Binder design against a Hymenobacter YceI-like protein

The target was a YceI-like domain-containing protein from Hymenobacter.

Target sequence: MQYLQQVATVKVRGQSELQGIVLASGAKWELLRSIPVDYVVDGLVFVNQKYLLKKTRGEDEEFAEKILRLKMVSFENRQQFDLDSTPNLFTQLQQQEKLVQLTLHDDSVNFIGQIVQVNRQSFRCRLLGVKAEWLQEVNIKYAEVRTIGLATDYVLSLQLVIDSEDSLT

Starting minibinder sequence: METKEELKKKIEETAEKLRKAEEKWDRVAAAVEESGEITYSDLGREEQPGSGSLYHLHLHILRYRRKLQRLIAKYLAA

Predicted structure:
Amino acid sequence: MQYLQQVATVKVRGQSELQGIVLASGAKWELLRSIPVDYVVDGLVFVNQKYLLKKTRGEDEEFAEKILRLKMVSFENRQQFDLDSTPNLFTQLQQQEKLVQLTLHDDSVNFIGQIVQVNRQSFRCRLLGVKAEWLQEVNIKYAEVRTIGLATDYVLSLQLVIDSEDSLT
Amino acid sequence: METKEELKKKIEETAEKLRKAEEKWDRVAAAVEESGEITYSDLGREEQPGSGSLYHLHLHILRYRRKLQRLIAKYLAA
């Protein structure tokens, strides 16, 4: 459990590095509170252990951590996700009915959608467009998923549009 | 405590990562302008942009620019 409750940079195979507060580590997934830029926390990110190369911590991470503690950001994990079983994790995400942000292959492949079915080696995801319009369902193998974003400002903003349109019908 | 030579290497590595991220952003943005929306297809054949791709790439570009700024400042002070 390297760097638990600390800011770290996570190197992911074939992708840009991620920065966040290490909240939990399991056999299949690493969970961080995301720090996408500067000293801003924004949602959660799950990193597939299959693609996690290493975690590093140096002067930049220590300084970001200092600022976040001064901001009174919580470094504790209040989430109860199953990080040891990918189908169980995806079932939990499906049951919450929240939008997920999926990075597949590399940084240019980032889908947003809702998990609608969980299978043994894959899941079905109903994709969401840039203006919060529902698109087709696709089948995605767990092995293709590099990271999962949850409750970022971006997906929460799209969820507001969805909610507003549902109340109008 | 980093030497100028160590900092120069980090600057070069970060600048190359930034260039690659900007190149990817440009390709995805051009595809969106041409089609009028991001295309979607079955996964597992070719890399496909998603509705989050431009935002995701933008955040990485911004982060690399910030890192580059910090490294250059350290280099000039070393």

All structures and changes in binding described here were computed by a model, and none was measured.

The first variant combined I38N and K74D and was expected to be a stronger binder than the starting design. In the binder's loop, Ile38 had only grazed the target's Val130, whereas Asn38 rested against Leu127 and Leu135 and formed a backbone hydrogen bond with Gln136. On the second helix, Asp74 gave up the salt bridges from Lys74 to the target's Glu59 and Asp60, and the binder's Lys67 and Arg70 lost theirs too. Better seating of the loop may have outweighed these losses. This variant became the current lead.

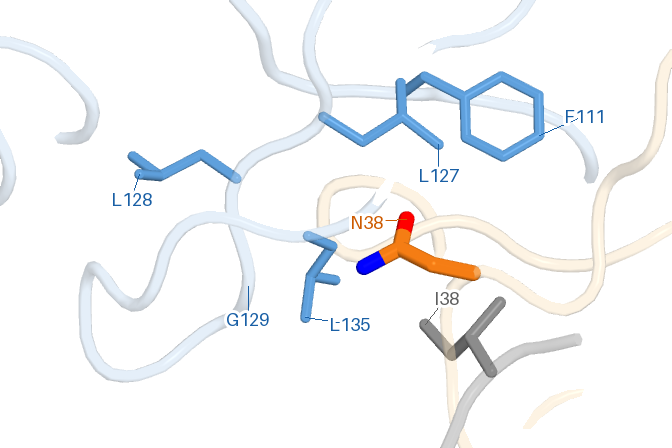
I38N near target Leu127 and Leu135, with the old binder laid onto the new pose; the old side chain is gray, the new one orange and target residues blue. In every panel, a dashed line is a polar contact in that particular model; only those that persist from model to model count as bonds in the text.

With R45N and R66Q, the design was expected to bind more weakly than the current lead. Loop residue Arg45 had formed a salt bridge with the target's Glu144, and Asn45 found no lasting partner. On the second helix, Gln66 still touched the target's Asp38, but a hydrogen bond replaced the salt bridge. Both edits removed a positive charge facing a carboxylate, a plausible cause of the decline.

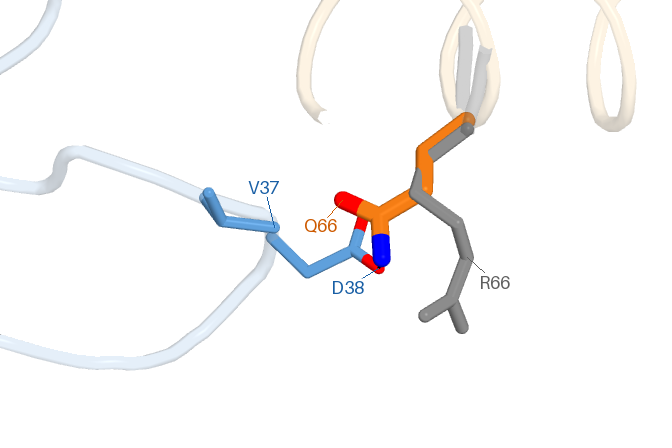
R66Q beside target Val37 and Asp38.

Y40W with S51V gave what was expected to be a much weaker binder. Trp40 kept the loop's contacts with the target's Phe111 and Val138 and added Val109. Val51 gained a backbone hydrogen bond with the target's Asn110 but lacked the hydroxyl through which Ser51 had bonded to the Leu128 backbone. That loss or the bulkier ring may have mattered more than the added packing.

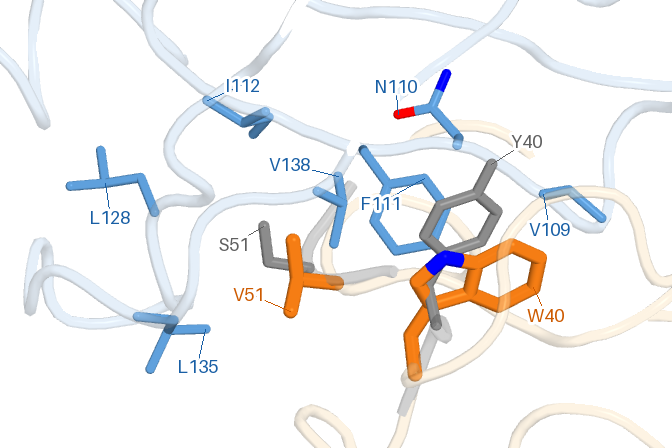
Y40W and S51V among target Val109, Asn110, Phe111, Leu128 and Val138.

A variant carrying V28I, E47Y and G50A was expected to bind far more weakly. Ile28, on the first helix, lay against the target's Ser108 as valine had. In the loop, Tyr47 removed a negative charge near the target's Asp106 but made no stable contact, and Ala50 pressed on Phe111, which glycine had only brushed. These contacts did not explain the drop, though the loop may have needed glycine's backbone freedom.

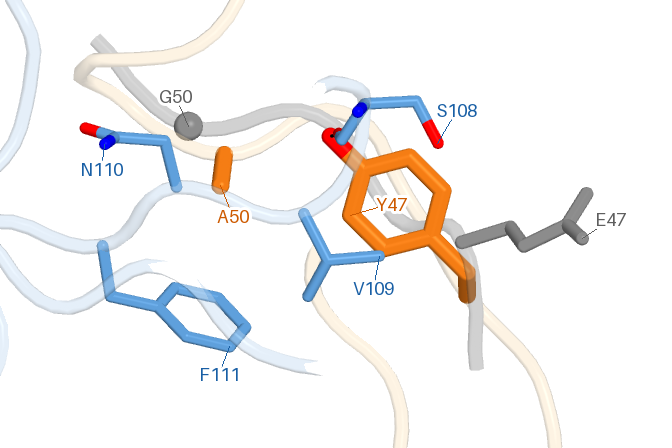
E47Y and G50A near target Ser108, Asn110 and Phe111, with the old binder laid onto the new pose.

The pair R45K and Q48D was expected to yield a weaker binder. Lys45 retained the positive charge but not the salt bridge to the target's Glu144, perhaps because lysine lacks arginine's reach and broad bonding group. Asp48 put a carboxylate against the target's nonpolar Phe111, which Gln48 had scarcely met. The binder's Ser53 also lost its bond to the target's Ser108 backbone.

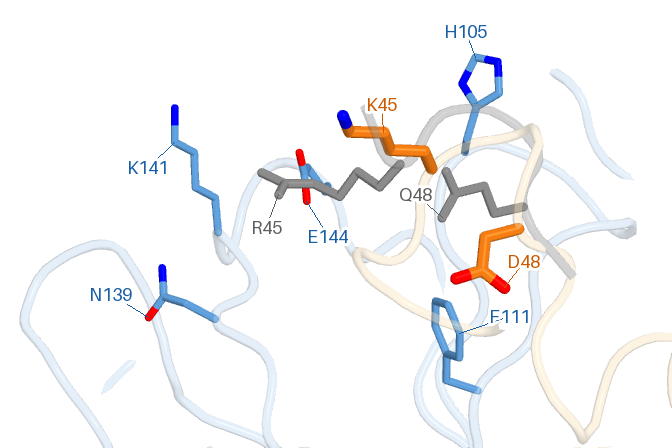
Q48D and R45K with target Phe111, Asn139 and Glu144.

D42P and L43K together were expected to make a stronger binder. Pro42 gave up the hydrogen bond from Asp42 to the target's Asn139 backbone, and position 43 had no persistent contact before or after. The gains came elsewhere: the binder's Tyr40 reached the target's Glu144, Ser51 reached Ile112, and Arg70 regained its salt bridge to Asp60. Proline may have stiffened the loop in a useful shape, or the more positive charge may have suited the acidic target. This variant became the current lead.

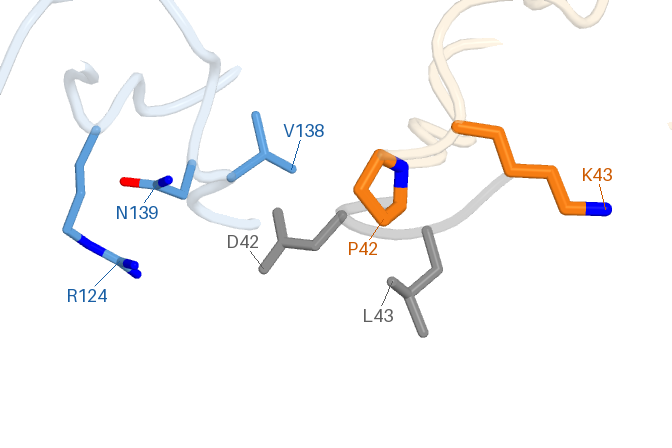
D42P and L43K near target Arg124, Val138 and Asn139.

Adding A21V, T39K and E46K was expected to produce a stronger binder. Val21, on the first helix, just reached the target's Ser16. In the loop, Lys39 skimmed the target's Phe111 as threonine had, and position 46 remained without a partner. The binder's Arg70 lost its salt bridge again. Direct contacts did not account for the gain, although added positive charge may have helped at a distance. All three edits were carried into the current lead.

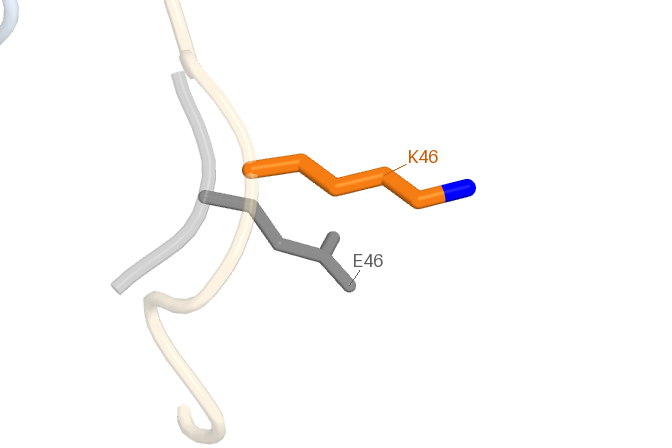
E46K, with no target residue close enough to be drawn.

The variant with Y55D, R63E and Y64A was expected to be a much weaker binder, and it could not be placed reliably on the target. Along the second helix, Tyr55 had rested on the target's Tyr154 and Tyr64 on Ser16, while Arg63 lay loosely near Glu17. Removing both rings and bringing acid toward a glutamate probably undermined this face of the helix.

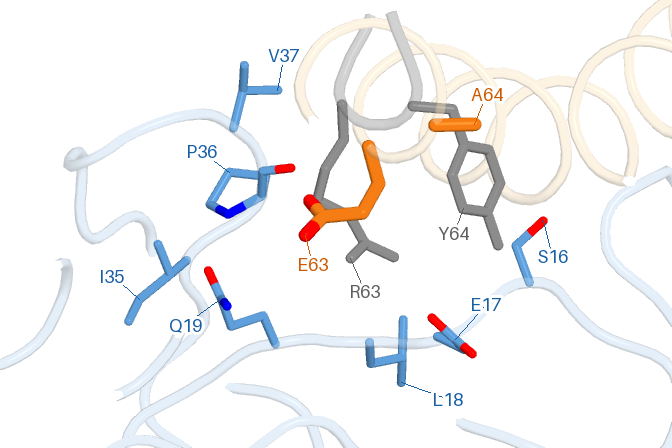
R63E and Y64A near target Ser16, Glu17 and Gln19, with the variant laid onto the earlier design's pose.

For S51Y with R66Y, the expectation was a far weaker binder. Tyr51 touched the target's Val130 and Leu135 but lost serine's bond to the Leu128 backbone. Tyr66 covered the target's Val37 and Asp38 without a salt bridge. The binder's Asn38 and Tyr40 also shed contacts, suggesting that a large ring at position 51 had shifted the loop.

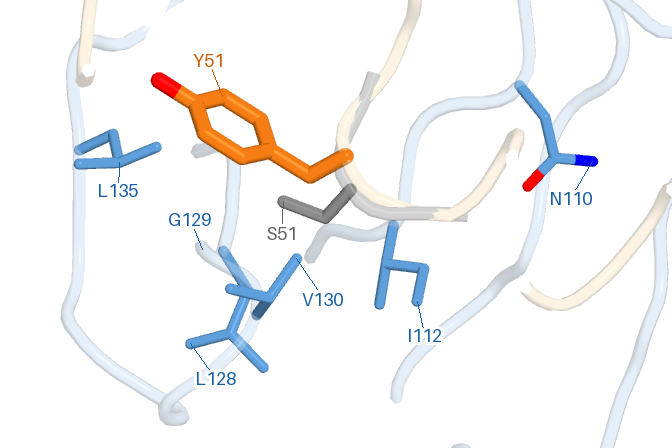
S51Y among target Asn110, Leu128, Val130 and Leu135.

S53P and L57E, both in the second helix, were expected to make a much weaker binder, and no trustworthy pose emerged. Ser53 had bonded to the backbone of the target's Ser108 and Asn110, and proline has neither a hydroxyl nor an amide hydrogen to donate. Leu57 had lain against the target's Asp107, which a glutamate would tend to repel. Either edit could have been responsible.

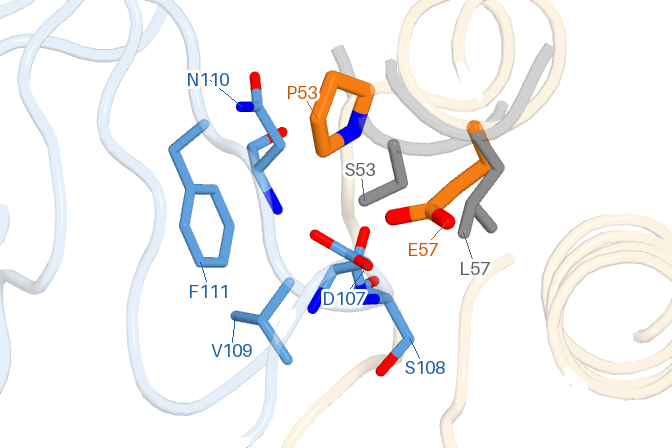
S53P and L57E beside target Asp107, Ser108 and Asn110, with the variant laid onto the earlier design's pose.

A design bearing Y40I and G44Q was expected to bind far more weakly. In the current lead, Tyr40 nestled against the target's Leu104, Phe111, Val138 and Ile140 and hydrogen-bonded to Glu144 and the Asn139 backbone. Ile40 only grazed Phe111 and Gln136, so hydrophobicity alone seemed insufficient. Loop position 44 had no stable contact with either side chain.

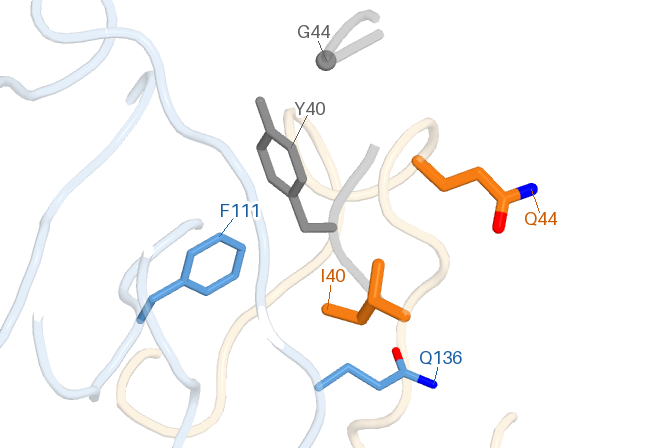
Y40I and G44Q with target Phe111 and Gln136, the old binder laid onto the new pose.

Combining E37R with L57F was expected to give a much weaker binder. Loop residue Arg37 lost glutamate's faint contact with the target's Val130. Phe57 spread from the target's Asp107 onto Ser108, while the binder's Lys24 and Val28 lost their packing there, although Lys24 gained a salt bridge to Asp107. The ring may have crowded the first helix off Ser108.

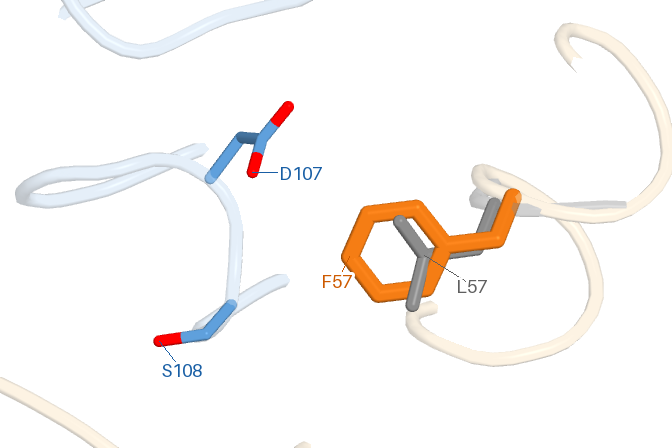
L57F beside target Asp107 and Ser108.

M1V, L57F and R63F were likewise expected to make a far weaker binder. Val1 lost a marginal contact with the target's Glu59. Phe57 moved from the target's Asp107 to Ser108, from which the binder's Lys24 again withdrew. Phe63 settled on the target's Gln19 but removed a positive charge near Glu17. The repeated pattern cast suspicion on Phe57 without isolating it.

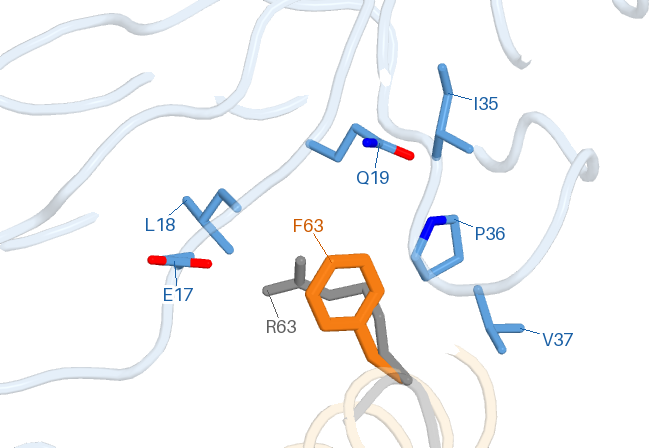
R63F near target Glu17, Gln19 and Val37.

With Y40E, S51G and L57Q, a much weaker binder was expected. Glu40 kept none of tyrosine's contacts, and Gly51 lost the bond to the target's Leu128 and only skimmed the surrounding surface. Gln57 formed hydrogen bonds with the target's Asp107, but these apparently could not offset the loosened loop.

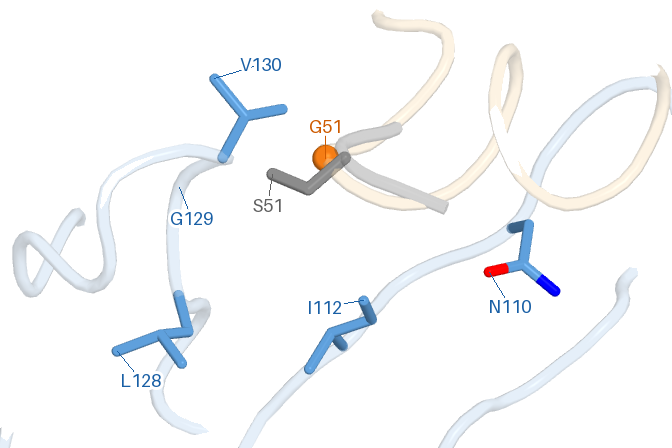
S51G near target Ile112, Leu128, Gly129 and Val130.

The set V21Q, E47T and S51V was expected to bind far more weakly. Gln21 gained hydrogen bonds to the target's Ser16 and Asp107, and Thr47 lost a light touch on Ser108. Val51 packed broadly but again could not reproduce serine's bond to the target's Leu128. The binder's Asn38 and Tyr40 lost their bonds to the target's Gln136 and Asn139, hinting at a displaced loop.

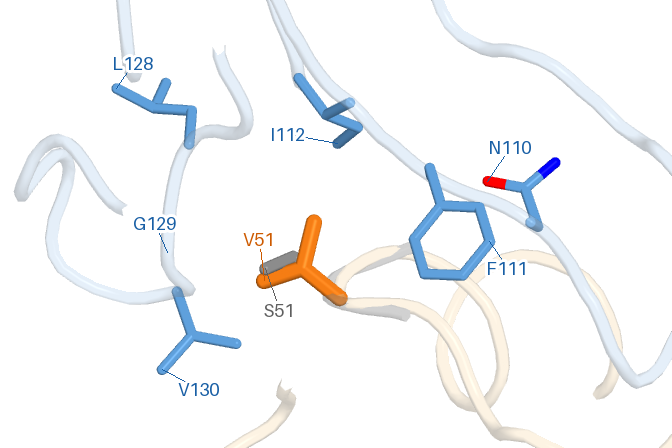
S51V among target Asn110, Ile112, Leu128 and Val130.

Q48D, G50D and R66I were expected to yield a much weaker binder, and its position on the target was uncertain. Gln48 and Gly50 had lain lightly by the target's Phe111, not far from Asp106 and Asp107, a setting probably unsuited to new carboxylates. Ile66 could not form arginine's salt bridge with the target's Asp38.

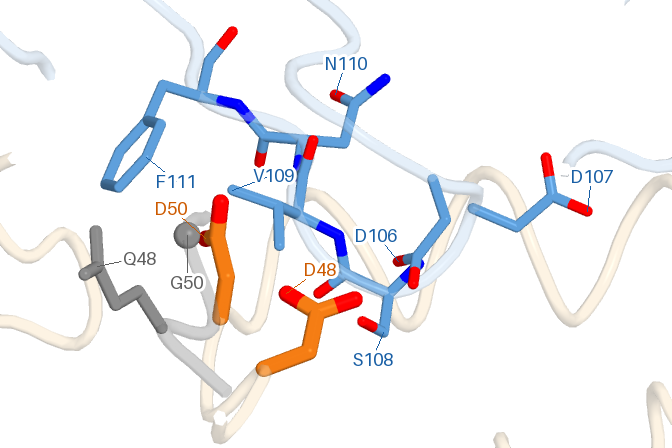
Q48D and G50D near target Asp106, Asp107 and Phe111, with the variant laid onto the earlier design's pose.

A variant with Y40D, Q48N and S51N was expected to be a far weaker binder. Asp40 merely brushed the target's Leu135 and Gln136, and Asn48 stayed as peripheral as glutamine. Asn51 kept a bond to the target's Leu128 backbone and added one to Ile112, so that bond alone did not secure the interface. Losing Tyr40 was a likely contributor.

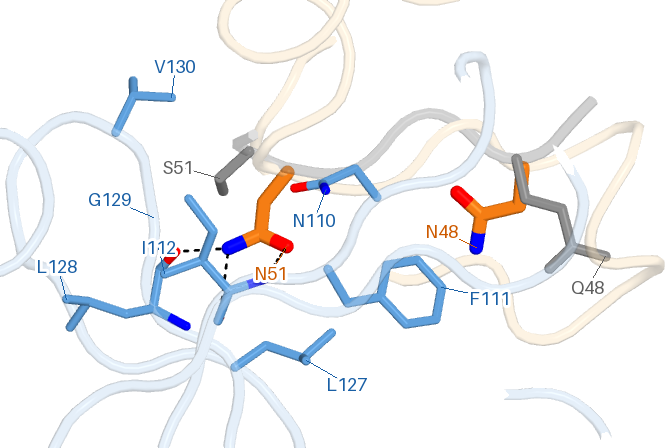
S51N and Q48N near target Asn110, Phe111, Ile112 and Leu128.

The best design overall carried A21V, I38N, T39K, D42P, L43K, E46K and K74D. It was expected to be a much stronger binder than the starting design, and its interface was predicted with confidence.

Final sequence: METKEELKKKIEETAEKLRKVEEKWDRVAAAVEESGENKYSPKGRKEQPGSGSLYHLHLHILRYRRKLQRLIADYLAA

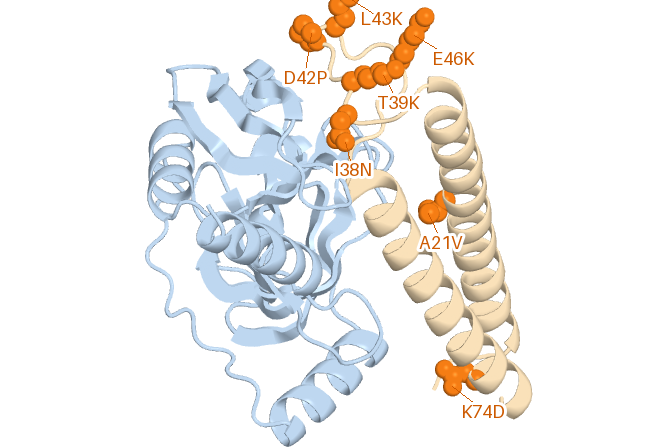
The final complex, with the target pale blue, the binder pale orange and side chains that differ from the start as orange spheres.

Because edits always came in groups, the preferences at single positions remain inferences. The predictions favored a binder loop with Tyr40 on the target's hydrophobic patch around Phe111, its hydroxyl available to Glu144, and Asn38 beside Leu135 and Gln136. They favored small, polar Ser51 at the target's Leu128 backbone, with the binder's Gly52 and Ser53 bonding to Asn110. On the second helix, the favored design kept His56 and Leu57 against the target's Asp107, Tyr55 on Tyr154, His60 and Tyr64 on Ser16, and positively charged Arg66 at Asp38. Proline at binder position 42 and lysines at 39, 43 and 46 accompanied predicted gains, whereas the salt bridges of Lys74 appeared dispensable. The predictions argued against replacing the binder's Tyr40, Ser51, Arg45 or Arg66, enlarging Gly50, putting a ring at position 57, or adding acidic side chains near the target's Phe111, Asp107 or Glu17.